# Designing a minibinder against a DUF4926 domain protein

A phenylalanine sits among acidic residues on one strand of our target, a DUF4926 domain-containing protein from Alphaproteobacteria. Nearby strands and loops offer a mixture of nonpolar and charged side chains.

Target sequence: MSATNKKEDRAPRALDVVALLANLPEHRLARGNVGTIVEEFDDETVLVEFSDDDGRPYAVAPCLRSELLLLHYVPEAA

The starting design is a helical minibinder of 69 residues: PTNEEKIRKLTEAIIRLILRIIEEIIRAERGEEPGETPEERLRRLANYIRLMLRGIESLLEMIAEILAQ

Predicted structure:
Amino acid sequence: MSATNKKEDRAPRALDVVALLANLPEHRLARGNVGTIVEEFDDETVLVEFSDDDGRPYAVAPCLRSELLLLHYVPEAA
Amino acid sequence: PTNEEKIRKLTEAIIRLILRIIEEIIRAERGEEPGETPEERLRRLANYIRLMLRGIESLLEMIAEILAQ
């Protein structure tokens, strides 16, 4: 029972699943790409790890929270 | 958040990305996916390392920006 967080990562460390609302061509990212917030730098900037259809990471890029759509629970802004 | 605190967090993120690279190298030495050829494994590893290095470069640019101000 203690490891029932199968639907999400085991701890809040994989805080949010997000979708990109704008293109970031320098990172080969497009609107609609889905990723997970892996680091938070401040109230407006986070590091997102984007994964392809197989769950393999594709890009790691700093993103503005305002350009991300939260798909599930929002991690608290610090 | 101070500029020093921002740089500390960016540095910690860089370290974590480096650790992910190391872990993936170790996994490639020990772990084998069914149906994956050695060439496919090396290609996947190289792509993963490239991904992490691009992430690190982006974080270094953020640090450089803070230091230039």

All structures and binding effects here are computed, and only experiments could confirm them. Each design is made from, and compared with, the best one so far, called the incumbent.

1. What happens when L51E and R54D put two acidic side chains on the binder's second helix? The starting design has no reliable pose, so the old residues have no known partners. Predicted binding is reduced. The variant also lacks a reliable pose. Added negative charge may suit this acidic target poorly, but the two mutations cannot be judged separately.

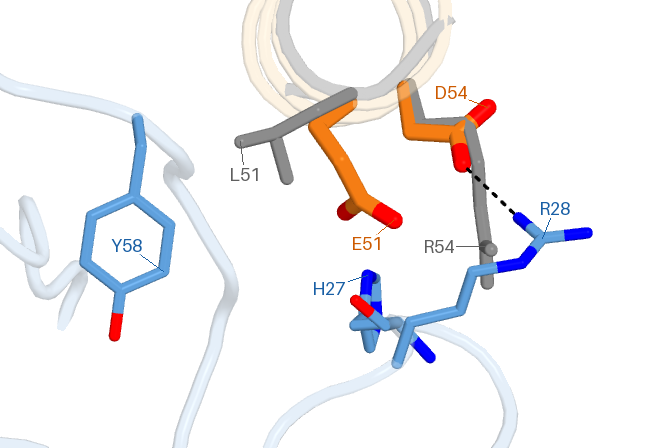
L51E and R54D near target His27, Arg28 and Tyr58, with the old binder overlaid on the new pose, old side chains in gray, new ones in orange and target residues in blue. In every panel, a dashed line is a polar contact in that particular model; the text goes by what most predictions agree on, which may be fewer bonds.

2. How does the first helix respond to K9E and R20V, which replace two basic residues whose contacts are likewise unknown? The pair reduces predicted binding. No dependable pose emerges to explain why, though the binder has again become more negative against an acidic target.

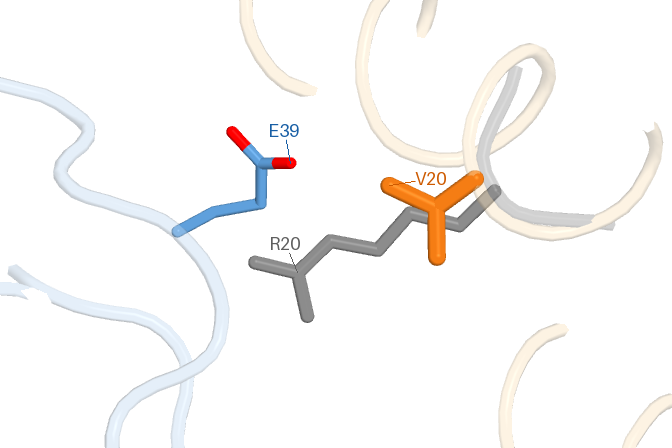
R20V near target Glu39, with the old binder overlaid on the new pose.

3. What about K6N alone, which trades a first-helix lysine with no assigned partner for a shorter, neutral amide? Predicted binding is again reduced. The binder's placement remains uncertain, so a role for the lost positive charge is only a guess.

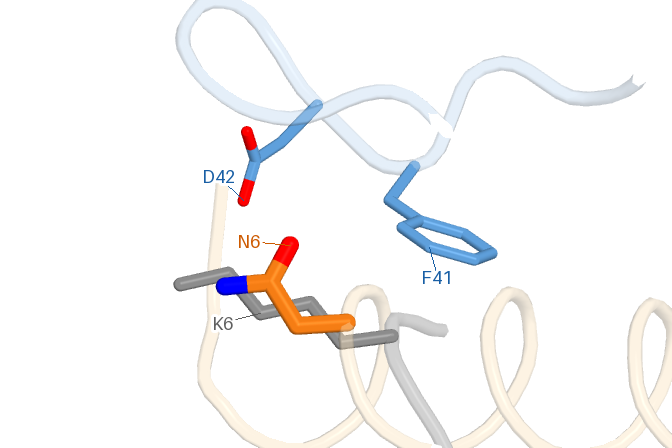
K6N with target Phe41 and Asp42.

4. Does A13E, which swaps a small first-helix residue of unknown contacts for a longer, acidic one, change the picture? This design also shows reduced predicted binding. Either size or charge could be responsible, and there is no trustworthy pose to decide between them. The starting design remains the incumbent.

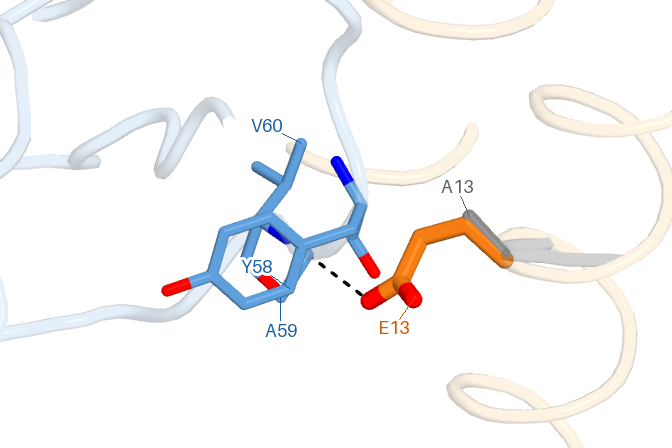
A13E near target Tyr58, Ala59 and Val60, with the old binder overlaid on the new pose.

5. What follows when L10M and L19R replace two first-helix leucines, neither with a known partner? Predicted binding is greatly improved, and both mutations enter the new incumbent. The binder now has a defined pose, with Met10 against target Phe41 and Arg19 making no lasting target contact. Flexible methionine may fit the aromatic ring well, while arginine may help through overall charge or by replacing exposed nonpolar surface. Neither can take the credit alone.

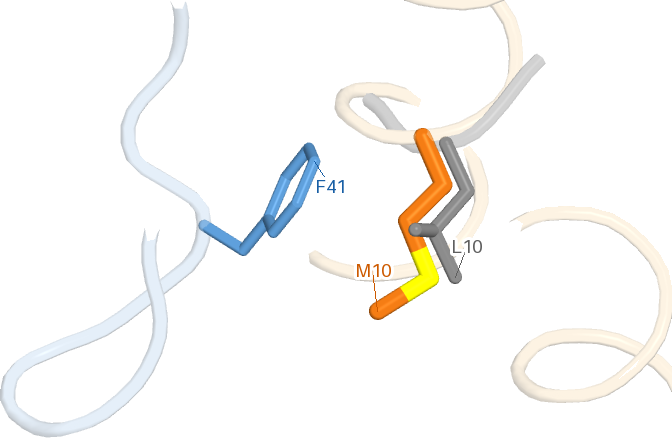
L10M with target Phe41.

6. Binder Lys9, on the first helix, also rests against target Phe41, so what does K9L do? It improves predicted binding and is carried forward. Leu9 touches the same ring, and its fully nonpolar side chain probably covers it better than lysine's thin stem and charged tip.

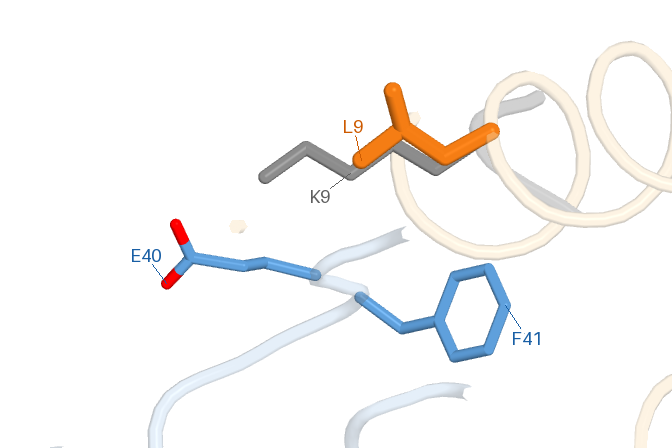
K9L with target Glu40 and Phe41.

7. What does A13Y do a helical turn further along, where binder Ala13 lies against target Glu39 and Phe41? Predicted binding is sharply reduced. The binder can no longer be placed reliably. A likely explanation is that the helix comes very close to the target here, leaving room for a methyl group but not a ring.

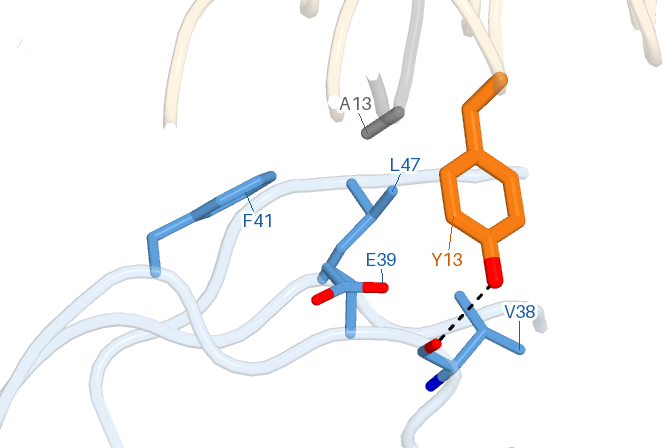
A13Y with target Val38, Glu39, Phe41 and Leu47.

8. Arg44 on the binder's second helix sits near target Arg56, another positive charge; how does R44V fare? The result is a large reduction in predicted binding. Val44 only grazes Arg56. Removing a like charge might seem helpful, so the contacts do not readily explain this. Arginine's long reach, its greater preference for helices or its contribution to overall charge may outweigh the local repulsion.

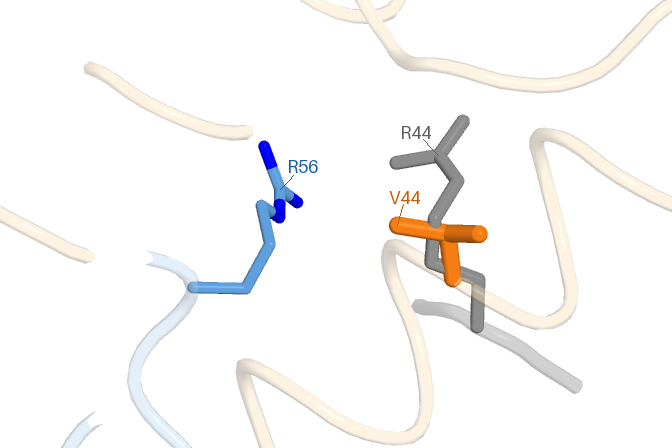
R44V with target Arg56.

9. What if both helices change at once, through M10E and Y48I? In the incumbent, Met10 touches target Phe41 and Tyr48 leans on target Pro57. Predicted binding is strongly reduced, and the pose becomes uncertain. A charge beside the phenylalanine and the loss of a ring against the proline could each be costly, but this design cannot separate them.

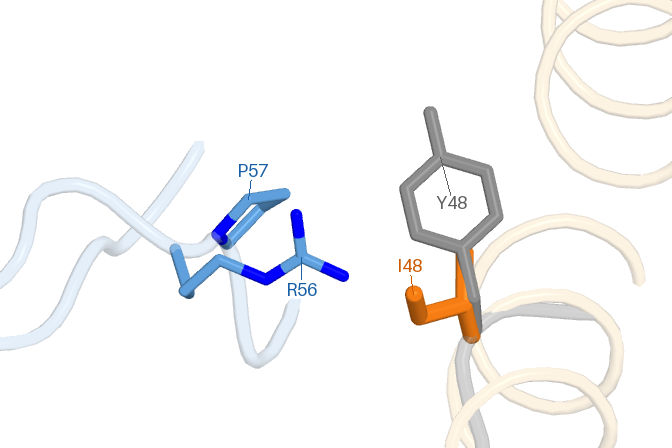
Y48I near target Arg56 and Pro57, with the variant overlaid on the earlier design's pose.

10. Does E12L matter, given that Glu12 on the binder's first helix has no persistent target contact? Predicted binding is essentially unchanged. Leu12 finds no steady partner either, which suggests that nonpolar surface adds little unless it meets the target. The incumbent keeps Glu12.

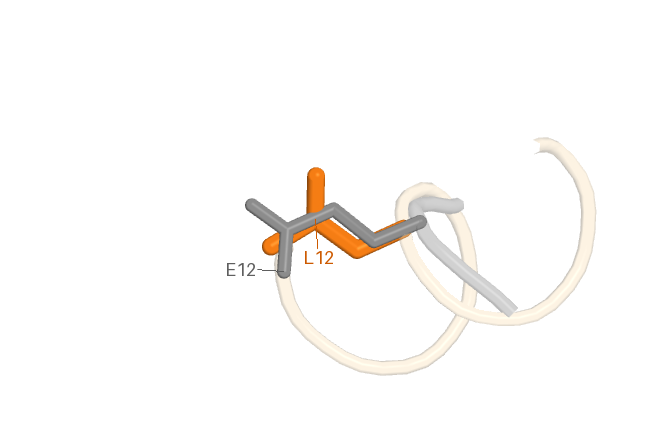
E12L, with no target residue close enough to be drawn.

11. How does A13T, a modest enlargement, do where binder Ala13 meets target Glu39 and Phe41? It greatly reduces predicted binding and leaves no dependable pose. Glutamate, tyrosine and threonine have all done worse than alanine, consistent with a very tight space. Threonine's branching next to the backbone may also weaken the helix.

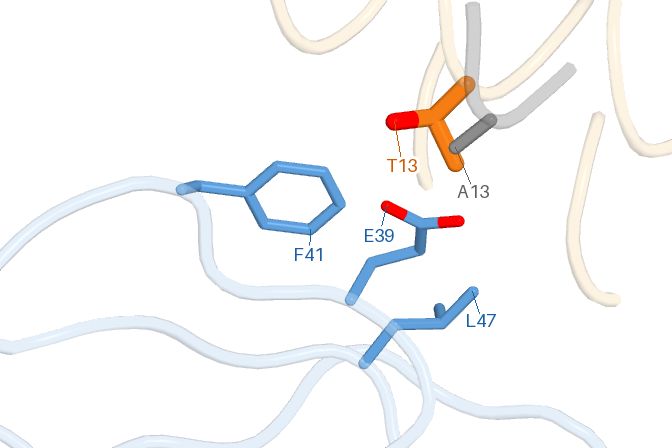
A13T with target Glu39, Phe41 and Leu47.

12. What comes of L9V, which shortens the binder leucine resting on target Phe41 while keeping it nonpolar? Predicted binding is heavily reduced, and the binder's position is no longer clear. Nonpolar character alone seems insufficient. Both lysine and leucine reach the ring, whereas valine may fall short and is less suited to a helix.

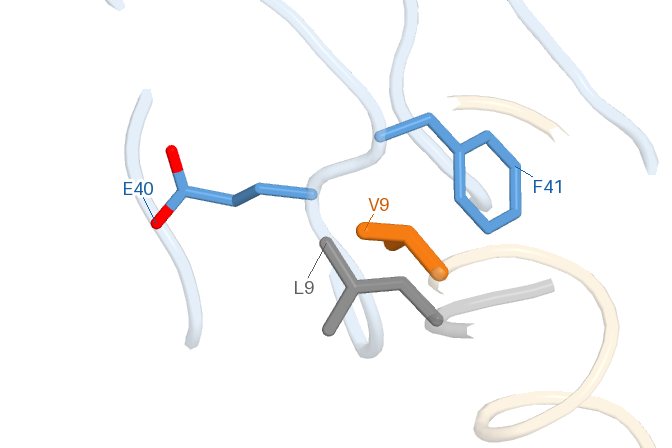
L9V with target Glu40 and Phe41.

13. How does M10Q fare, putting a side chain of similar length where binder Met10 touches target Phe41? Here too, predicted binding is greatly reduced. No reliable pose remains. This single mutation shows that position 10 matters in its own right, probably because methionine's nonpolar thioether suits the ring better than an amide that needs hydrogen-bond partners.

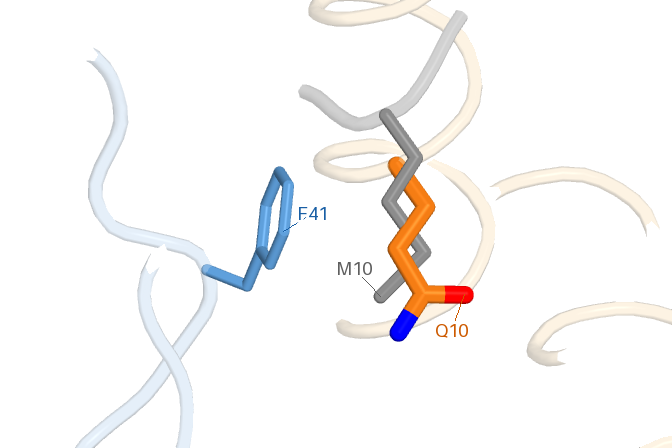
M10Q with target Phe41.

14. Leu17 on the binder's first helix contacts target Val60; what is the effect of offering more nonpolar surface with L17W? A steep reduction in predicted binding follows. The variant has no well-defined pose, perhaps because the bulky indole cannot fit between helix and strand.

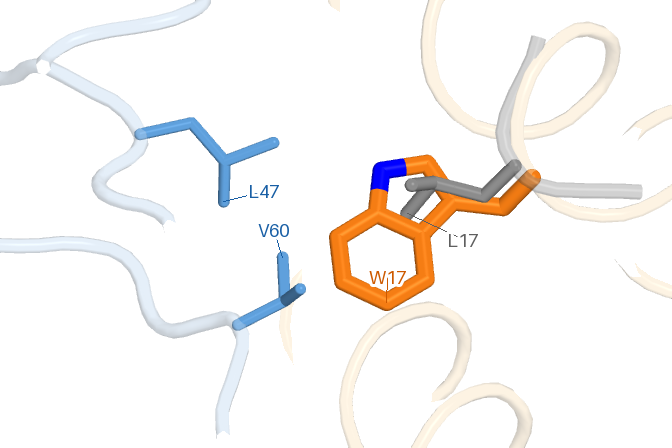
L17W near target Leu47 and Val60, with the variant overlaid on the earlier design's pose.

15. What does L51V do on the second helix, where binder Leu51 lies across target Tyr58, Ala59 and Val60? Predicted binding is greatly improved, making this the new incumbent. Val51 keeps Tyr58 and Ala59 but exchanges Val60 for target Pro57. Elsewhere, binder Met52 gains contact with Pro57 and Val60, binder Arg44 settles against target Arg56, and binder Met62 leaves target Thr45. The shorter side chain appears to let the helix reseat so that its neighbors engage.

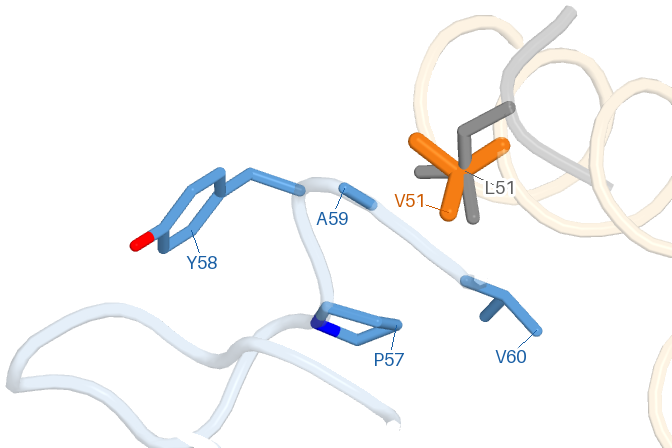
L51V with target Pro57, Tyr58, Ala59 and Val60.

16. What happens when Y48S replaces the binder tyrosine lying on target Pro57 with a small polar residue? The mutation strongly reduces predicted binding. Ser48 has no lasting target contact, binder Met52 loses target Pro57 and Val60, and even binder Ala13 loses target Glu39. Aromatic rings stack well on proline, and these wider losses suggest that this pairing helps position the whole binder.

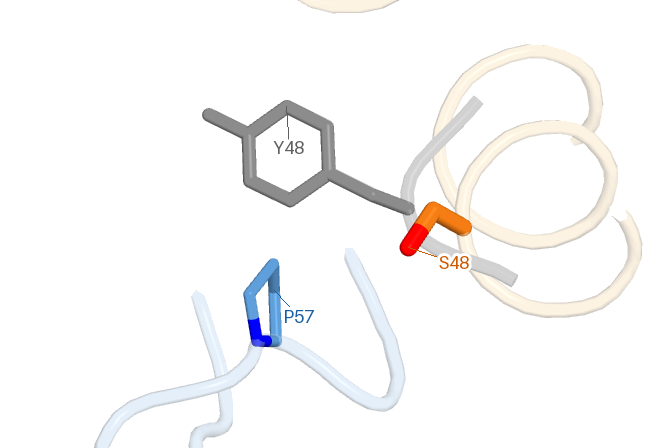
Y48S with target Pro57.

17. Does R27K, which keeps the charge of a first-helix arginine with no steady target partner, make a difference? It leaves predicted binding about unchanged. Lys27 also makes no sustained contact, so the choice of basic residue probably matters little here. The incumbent retains Arg27.

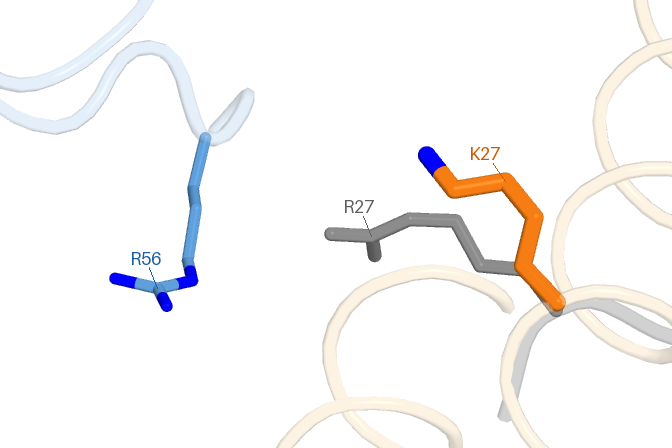
R27K with target Arg56.

The best design overall is design 15, which carries K9L, L10M, L19R and L51V. Its predicted binding is greatly improved over the start, and its interface is modelled with confidence.

Final sequence: PTNEEKIRLMTEAIIRLIRRIIEEIIRAERGEEPGETPEERLRRLANYIRVMLRGIESLLEMIAEILAQ

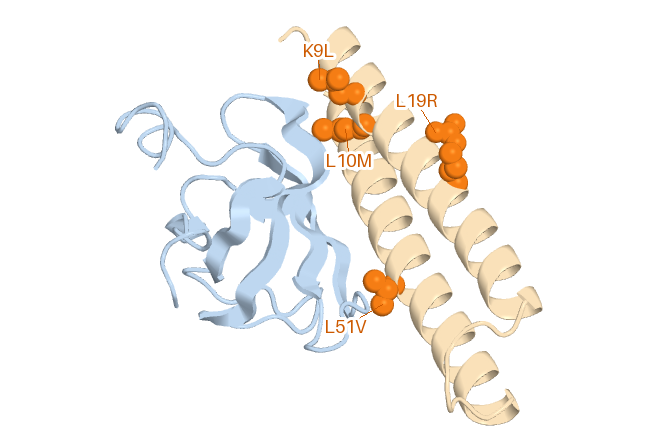
The final complex, with the target in pale blue, the binder in pale orange and side chains that differ from the start as orange spheres.

What, then, does this target want? The predictions favor a nonpolar cradle around target Phe41, formed by binder Leu9, Met10, Ala13 and Leu59. Among the residues tried, position 9 does best with leucine's reach, position 10 with flexible, nonpolar methionine, and position 13 with tiny alanine. Along target Pro57 to Val60, they favor an aromatic ring at binder position 48 and a compact valine at 51, with Met52 alongside. Binder Ser58 and Met62 extend the interface to target Pro62.

Polar contacts surround this core in the model. Binder Lys6, Arg16 and Arg20 form salt bridges with target Asp42, Glu39 and Glu49, respectively. Binder Glu33 pairs with target Arg56, and binder Arg54 hydrogen-bonds to the backbone of target Glu26. Most of these are not tested individually, but they fit a preference for basic residues facing the target's acidic ones. At binder position 44, arginine is favored over valine despite the like charge nearby.

The predictions argue against enlarging binder position 13, putting tryptophan at 17, shortening 9 to valine, making 10 polar, removing the ring at 48 or adding acidic residues to the binding face.